Q: The target is a gene transfer agent family protein.

Target sequence: MSDAPTHRQFFGDTERNFRLKPELVTELERITGAGIGGLSRRFFAGDFRHAELLGVIRLGLIGGGEDPETAAALIDAYAAPRPLMELYPIAVGILEVLMFGKVSTDEE

Starting nanobody: QVQLVESGGGSVQAGGSLRLSCAASGYTDSIKAMAWFRQAPGKGDERVAVIYIPVNVPNYADSVKGRFTISQDNAKNTVYLQMNSLKPEDTALYYCASYSVGPDNLLYRNWGQGTQVTVSS

Co-folded model of the target and the binder:
């Protein structure tokens, strides 16, 4: 069986893994007050709250393997001070892989 | 329903350029993003470019950044992939995808059939 879908993208100073495992999807819904289906639809439409944008990226980092304190520090260092449209493709990429899976397969 | 038809593939020499088109038809008002994927022999699929249509924001795979440009023509429900400085490793079946919200308020992904790009040394 394949693992939960992972989005890999350069963030801050290196390439990083982002993944929203089921428990993190539940946490995202709790902190945003939005269902994952509606949240994803709004993000694809360019409609999002600031906290939603940062929350998707932060929880994606945690699911990708960062401990929560490190994920928060990465947000403070590399997301919070940046223009929102630089962050937007990262968040939508995480949601795309969550909603549709990752298309790429290797030979292994 | 959204139907996608790619065109513009072909054979070129390394260093050359091609422009791919992906024309959408059907329930096109609901499209929120369109993307180009490629599948090379013996390799998995790779999303090479995406454009988020309401905000007109593109994003690219590192392997094509600086060489490929995605753009949209909303009047024709078409996106383009301008591919410059082509390399043999760009040889692949290129196919497009659309991301849309259906009448049921759900998010869907639809695929085109693909167009072959072959880059020779």
């Amino acid at each position: 069986m394949s693992d939960a879908p992972t989005h890999r993208q350069f963030f801050g100073d290196t390439e990083r893994n982002f993944r929203l495992k089921p428990e993190l999807v539940t946490e995202l819904e709790r902190i945003t007050g939005a269902g994952i289906g509606g949240l994803s639809r709004r993000f694809f439409a360019g409609d999002f709250r600031h906290a939603e944008l940062l929350g998707v990226i932060r929880l994606g980092l945690i699911g990708g393997g960062e401990d929560p304190e490190t994920a928060a520090a990465l947000i403070d260092a590399y997301a919070a001070p940046r223009p929102l449209m630089e962050l937007y493709p990262i968040a939508v990429g995480i949601l795309e892989v969550l909603m549709f899976g990752k298309v790429s397969t290797d030979e292994e | 329903q959204v139907q996608l038809v790619e065109s513009g593939g072909g054979s070129v020499q390394a260093g050359g350029s091609l422009r791919l088109s992906c024309a959408a038809s059907g329930y096109t008002d609901s499209i929120k993003a369109m993307a180009w994927f490629r599948q090379a022999p013996g390799k998995g699929d790779e999303r090479v470019a995406v454009i988020y249509i309401p905000v007109n924001v593109p994003n690219y795979a590192d392997s094509v950044k600086g060489r490929f440009t995605i753009s949209q023509d909303n009047a024709k429900n078409t996106v383009y992939l301008q591919m410059n400085s082509l390399k043999p490793e760009d040889t692949a079946l290129y196919y497009c995808a659309s991301y849309s919200v259906g009448p049921d308020n759900l998010l869907y992904r639809n695929w085109g059939q693909g167009t072959q790009v072959t880059v020779s040394s």

A: All structures and binding effects here are inferred by computation, not observed.

Q: Numbering each chain sequentially, what does V55L in the nanobody's CDR2 do?

A: Predicted binding is stronger, and this candidate becomes the baseline. Valine contacts target Y88, while leucine also reaches G46 and M85. The longer side chain probably fills this hydrophobic patch more fully.

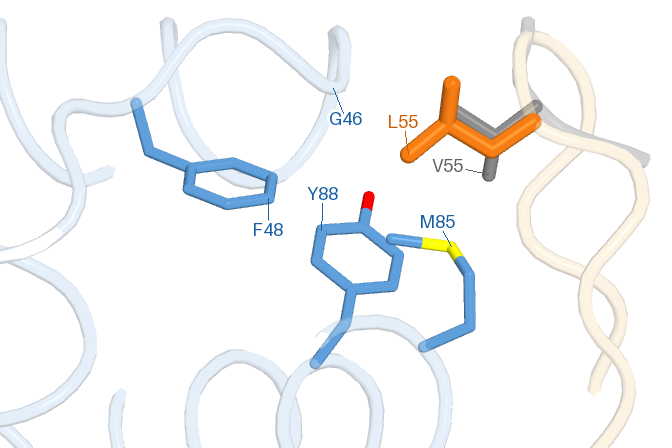
V55L beside target G46, M85 and Y88, with the old side chain gray, the new orange and target residues blue. Here and below, any dashes link polar atoms that lie close in one sampled model; the description keeps to bonds found in a majority of the models.

Q: What about L55G with R109G in CDR3?

A: The candidate scores far below the baseline, with no reliable binding mode. Glycine can replace neither leucine's hydrophobic contacts nor arginine's hydrogen bond to the backbone of target F100. Either loss could be responsible.

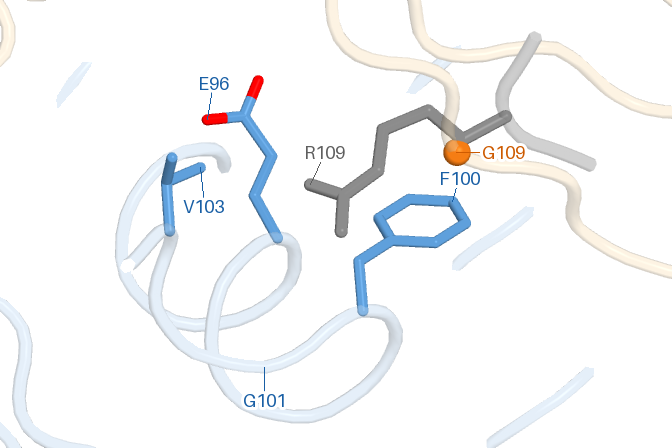
R109G near target F100 and G101.

Q: And Y52S in CDR2?

A: Predicted binding is much weaker. Tyrosine lies against target Y88, P89 and V92, whereas serine meets only A45. The nanobody shifts, and its L55 loses target M85 and Y88, suggesting that the ring anchors this loop.

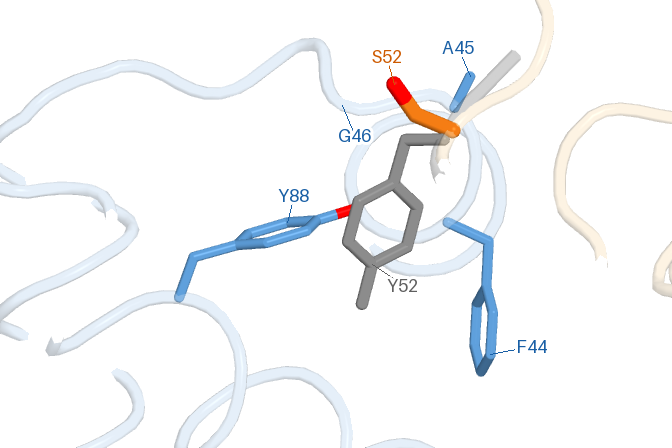
Y52S near target A45 and Y88, with the old binder laid onto the new pose.

Q: How do Y99F and L107F fare together in CDR3?

A: They score above the baseline and are carried forward. At 107, phenylalanine keeps leucine's contacts with target F44 and F100 and adds S40, R41 and M99. Position 99 loses target F44 and its hydrogen bond to E96, which binder Y52 now bonds to instead. Broader packing at 107 may explain the gain, though neither substitution is isolated.

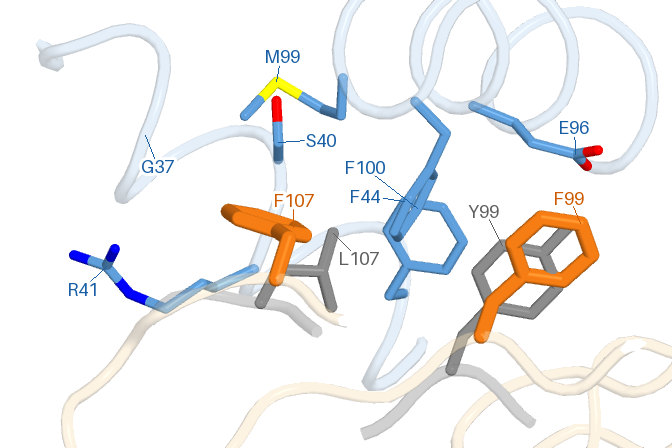
L107F and Y99F among target F44, E96, M99 and F100.

Q: What happens with L55K, F107H and, in CDR3, Y108F?

A: This candidate falls far below the baseline, and its placement is uncertain. Lysine brings charge to the patch at target M85 and Y88, and histidine brings polarity near F44 and F100, both plausibly costly. Binder Y108 only grazes the target beforehand.

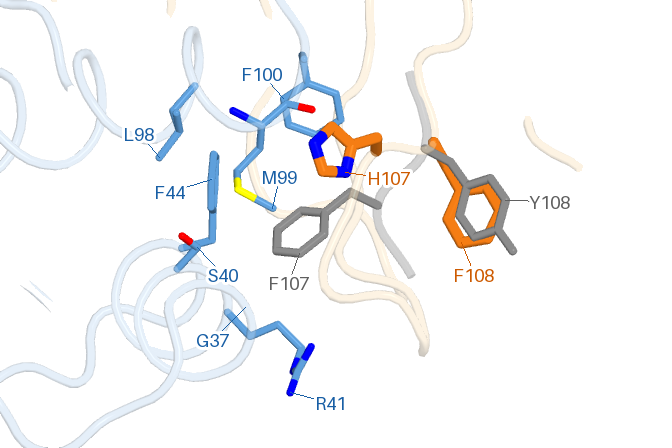
F107H and Y108F near target F44 and F100, laid onto the earlier design's pose.

Q: And P54H and V57D in CDR2, with V101E in CDR3?

A: Predicted binding is far weaker, with no dependable model of the complex. In the baseline, proline meets target A45, V57 meets Y88 and P89, and V101 meets R41. Aspartate seems ill suited to its nonpolar neighbors. Glutamate might pair with R41, but any benefit is hidden in this combination.

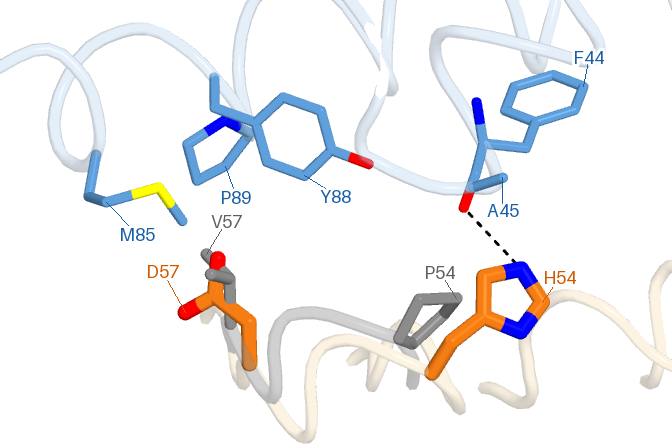
P54H and V57D near target A45, Y88 and P89.

Q: What do K32R in CDR1, F99Y and Y108E do?

A: Predicted binding is stronger, making this the new baseline. Tyrosine at 99 restores the hydrogen bond to target E96. Arginine contacts target F44 as lysine does, and position 108 stays peripheral. Binder V101 gains target F44 and F100, while binder N105 and F107 lose R41. The restored bond is a plausible contributor, but the substitutions arrive together.

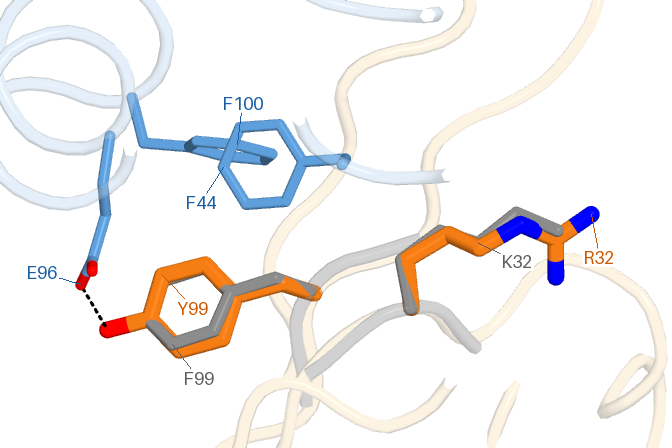
F99Y and K32R beside target F44, E96 and F100.

Q: How about Y99H, V101W and E108Y?

A: The candidate scores far below the baseline and has no convincing placement. Histidine may be too short to reproduce tyrosine's bond to target E96, and tryptophan may crowd valine's site among R41, F44 and F100. Their effects cannot be separated from the change at 108.

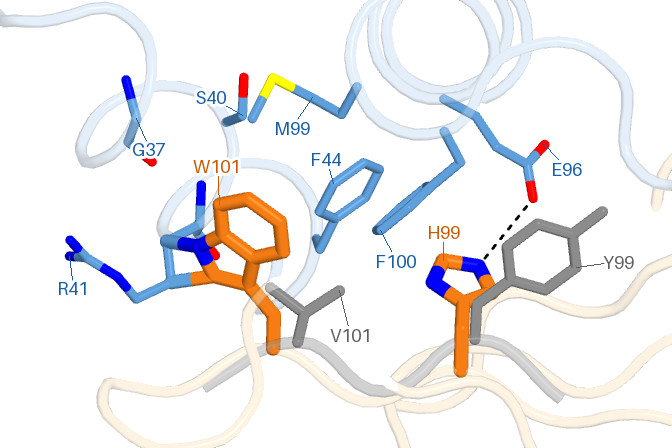
V101W and Y99H near target R41, F44, E96 and F100.

Q: And Y99V alone?

A: Predicted binding is much weaker, and the model is unsure where the nanobody sits. Valine lacks both the hydroxyl that bonds to target E96 and the ring that rests against F100. Since an earlier baseline accommodates phenylalanine here, the ring probably matters more.

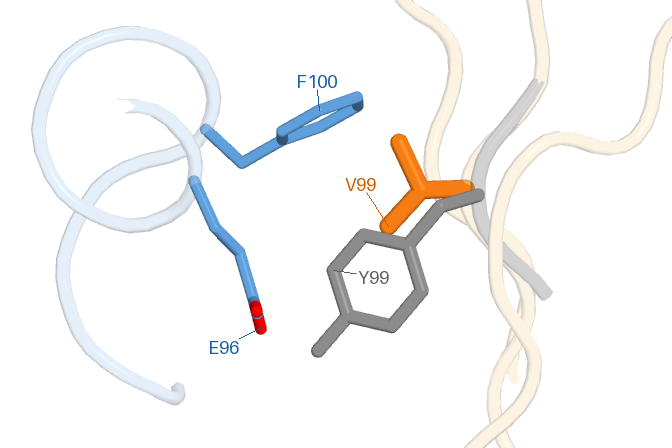
Y99V near target E96 and F100, laid onto the earlier design's pose.

Q: What does reverting with R32K do?

A: It scores about level with the baseline, so arginine stays. Both long, positive side chains contact target F44, which suggests K32R contributes little to the earlier gain.

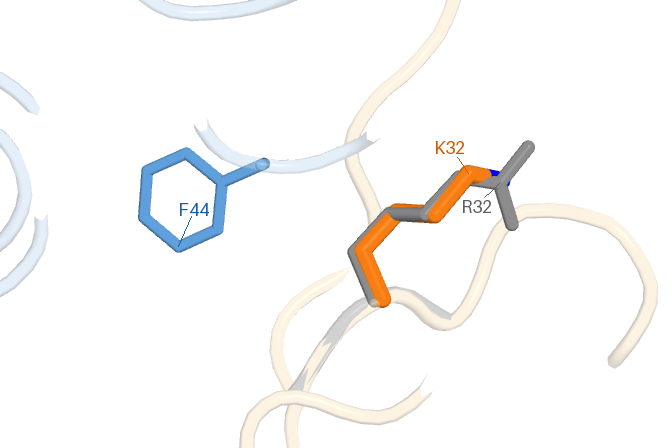
R32K beside target F44.

Q: What about P54A, Y99P and V101L?

A: Together they score far below the baseline. Alanine keeps target A45, but proline at 99 loses E96, and leucine at 101 retains R41 while losing F44 and F100. Binder R109 forms a salt bridge with target E96, apparently too little to offset the thinner CDR3 packing.

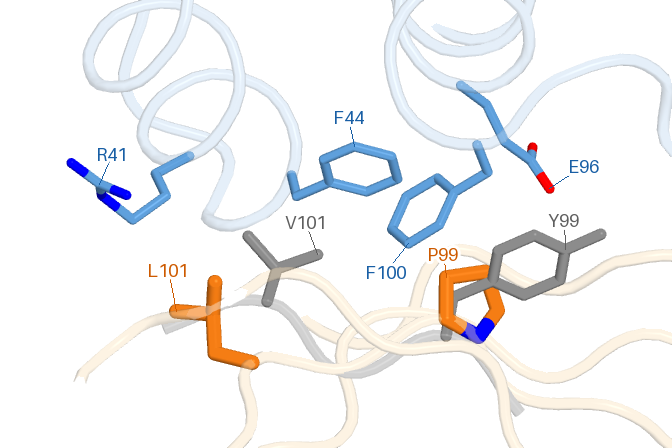
V101L and Y99P near target R41, F44, E96 and F100.

Q: And A33I in CDR1, with V101I and R109V?

A: Predicted binding is far weaker. Isoleucine at 33 presses against target F44, which alanine only brushes, and E96, while position 101 keeps its partners. Valine at 109 gains target V103 but loses arginine's hydrogen bonds to the F100 and G101 backbone. Binder Y52 also loses target F44, Y88 and P89. These losses may outweigh new hydrogen bonds from framework D45 to target S104 and T105.

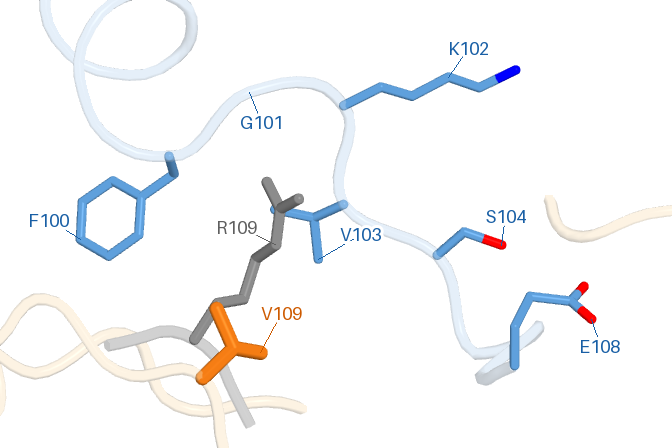
R109V near target F100, G101 and V103.

Q: How does L55N fare with G102Y in CDR3?

A: The pair lands far below the baseline. Polar asparagine keeps target M85 but loses G46 and Y88. Glycine at 102 skims target R41, and tyrosine finds no lasting partner. Poorer packing at 55 or an altered CDR3 shape could be responsible.

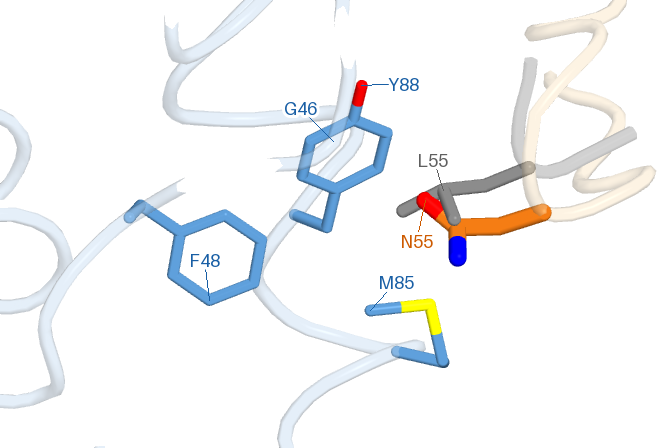
L55N near target G46, M85 and Y88.

Q: What about Y52S, L55M and F107V?

A: Predicted binding is much weaker, with no trustworthy pose. Serine removes the ring spanning target F44, Y88, P89 and V92, along with its bond to E96, and valine shrinks the side chain facing target M99 and F100. Y52S is already damaging alone, so little can be inferred about methionine.

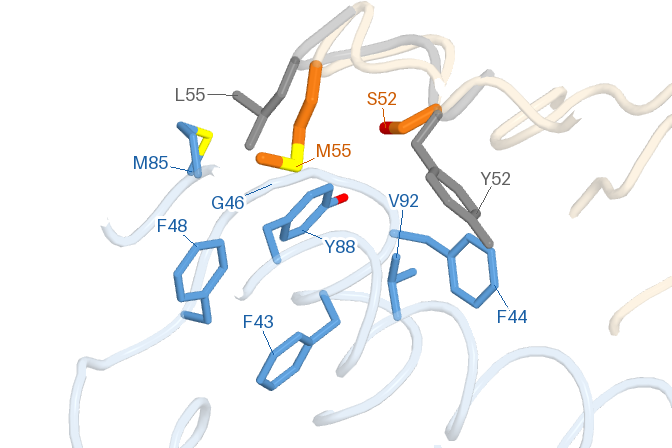
Y52S and L55M near target F44, M85, Y88 and V92, laid onto the earlier design's pose.

Q: And S100V in CDR3?

A: Predicted binding is essentially unchanged, and serine is kept. Either side chain makes only glancing contact with target F100, so the added hydrophobic surface probably goes unused.

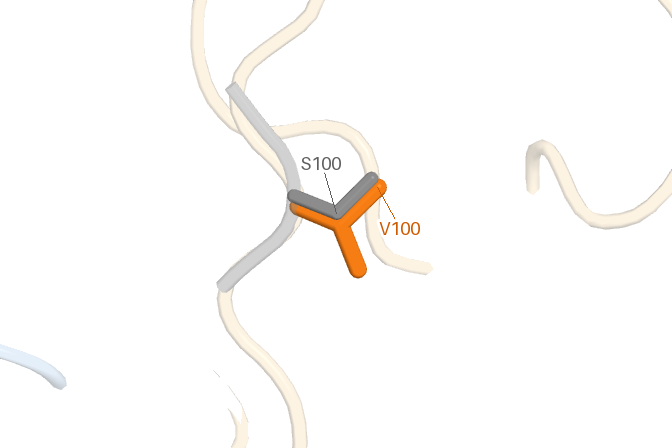
S100V, with no target residue close enough to be drawn.

Q: What do the reversions L55V, F107L and E108Y do?

A: They score far below the baseline. Valine loses target G46, and leucine at 107 trades target G37 and M99 for R41 and F44. Position 108 remains marginal, while binder Y52 loses its bond to target E96. This fits a preference for the larger side chains at 55 and 107, without apportioning the loss.

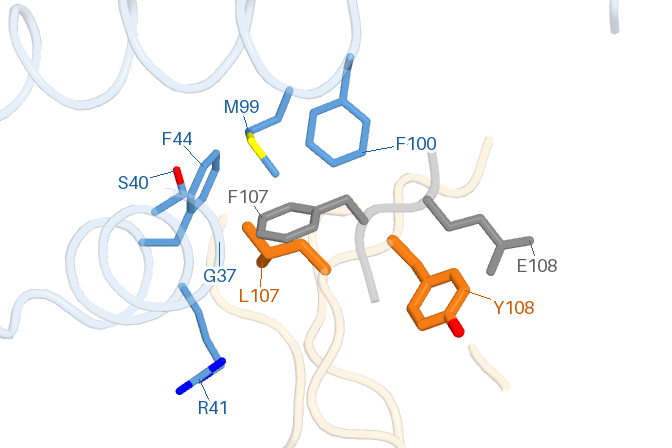
F107L and E108Y near target G37, R41, F44, M99 and F100.

Q: Which design is best overall?

A: The baseline carrying K32R, V55L, L107F and Y108E. It scores far above the starting nanobody, and its interface is confidently predicted.

Final sequence: QVQLVESGGGSVQAGGSLRLSCAASGYTDSIRAMAWFRQAPGKGDERVAVIYIPLNVPNYADSVKGRFTISQDNAKNTVYLQMNSLKPEDTALYYCASYSVGPDNLFERNWGQGTQVTVSS

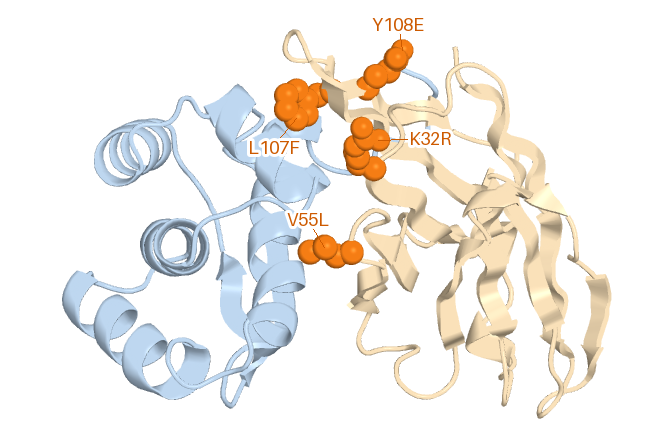
The final complex, with the target pale blue, the binder pale orange and side chains that differ from the start as orange spheres.

Q: What does this target want from a binder?

A: The predictions favor hydrophobic coverage of its helices, supported by hydrogen bonds. The clearest evidence is for tyrosine at binder 52 against target Y88, P89 and V92, leucine at 55 against M85 and Y88, and an aromatic ring at 99, probably best as tyrosine bonding to target E96.

Combined substitutions also point to phenylalanine at 107 against target M99 and F100, a compact hydrophobic residue at 101, and arginine at 109 bonding to the target backbone. Binder positions 32 and 100 tolerate the alternatives tried. The predictions disfavor small replacements for Y52 or Y99 and, less certainly, polar or charged residues at 55, 57 and 107.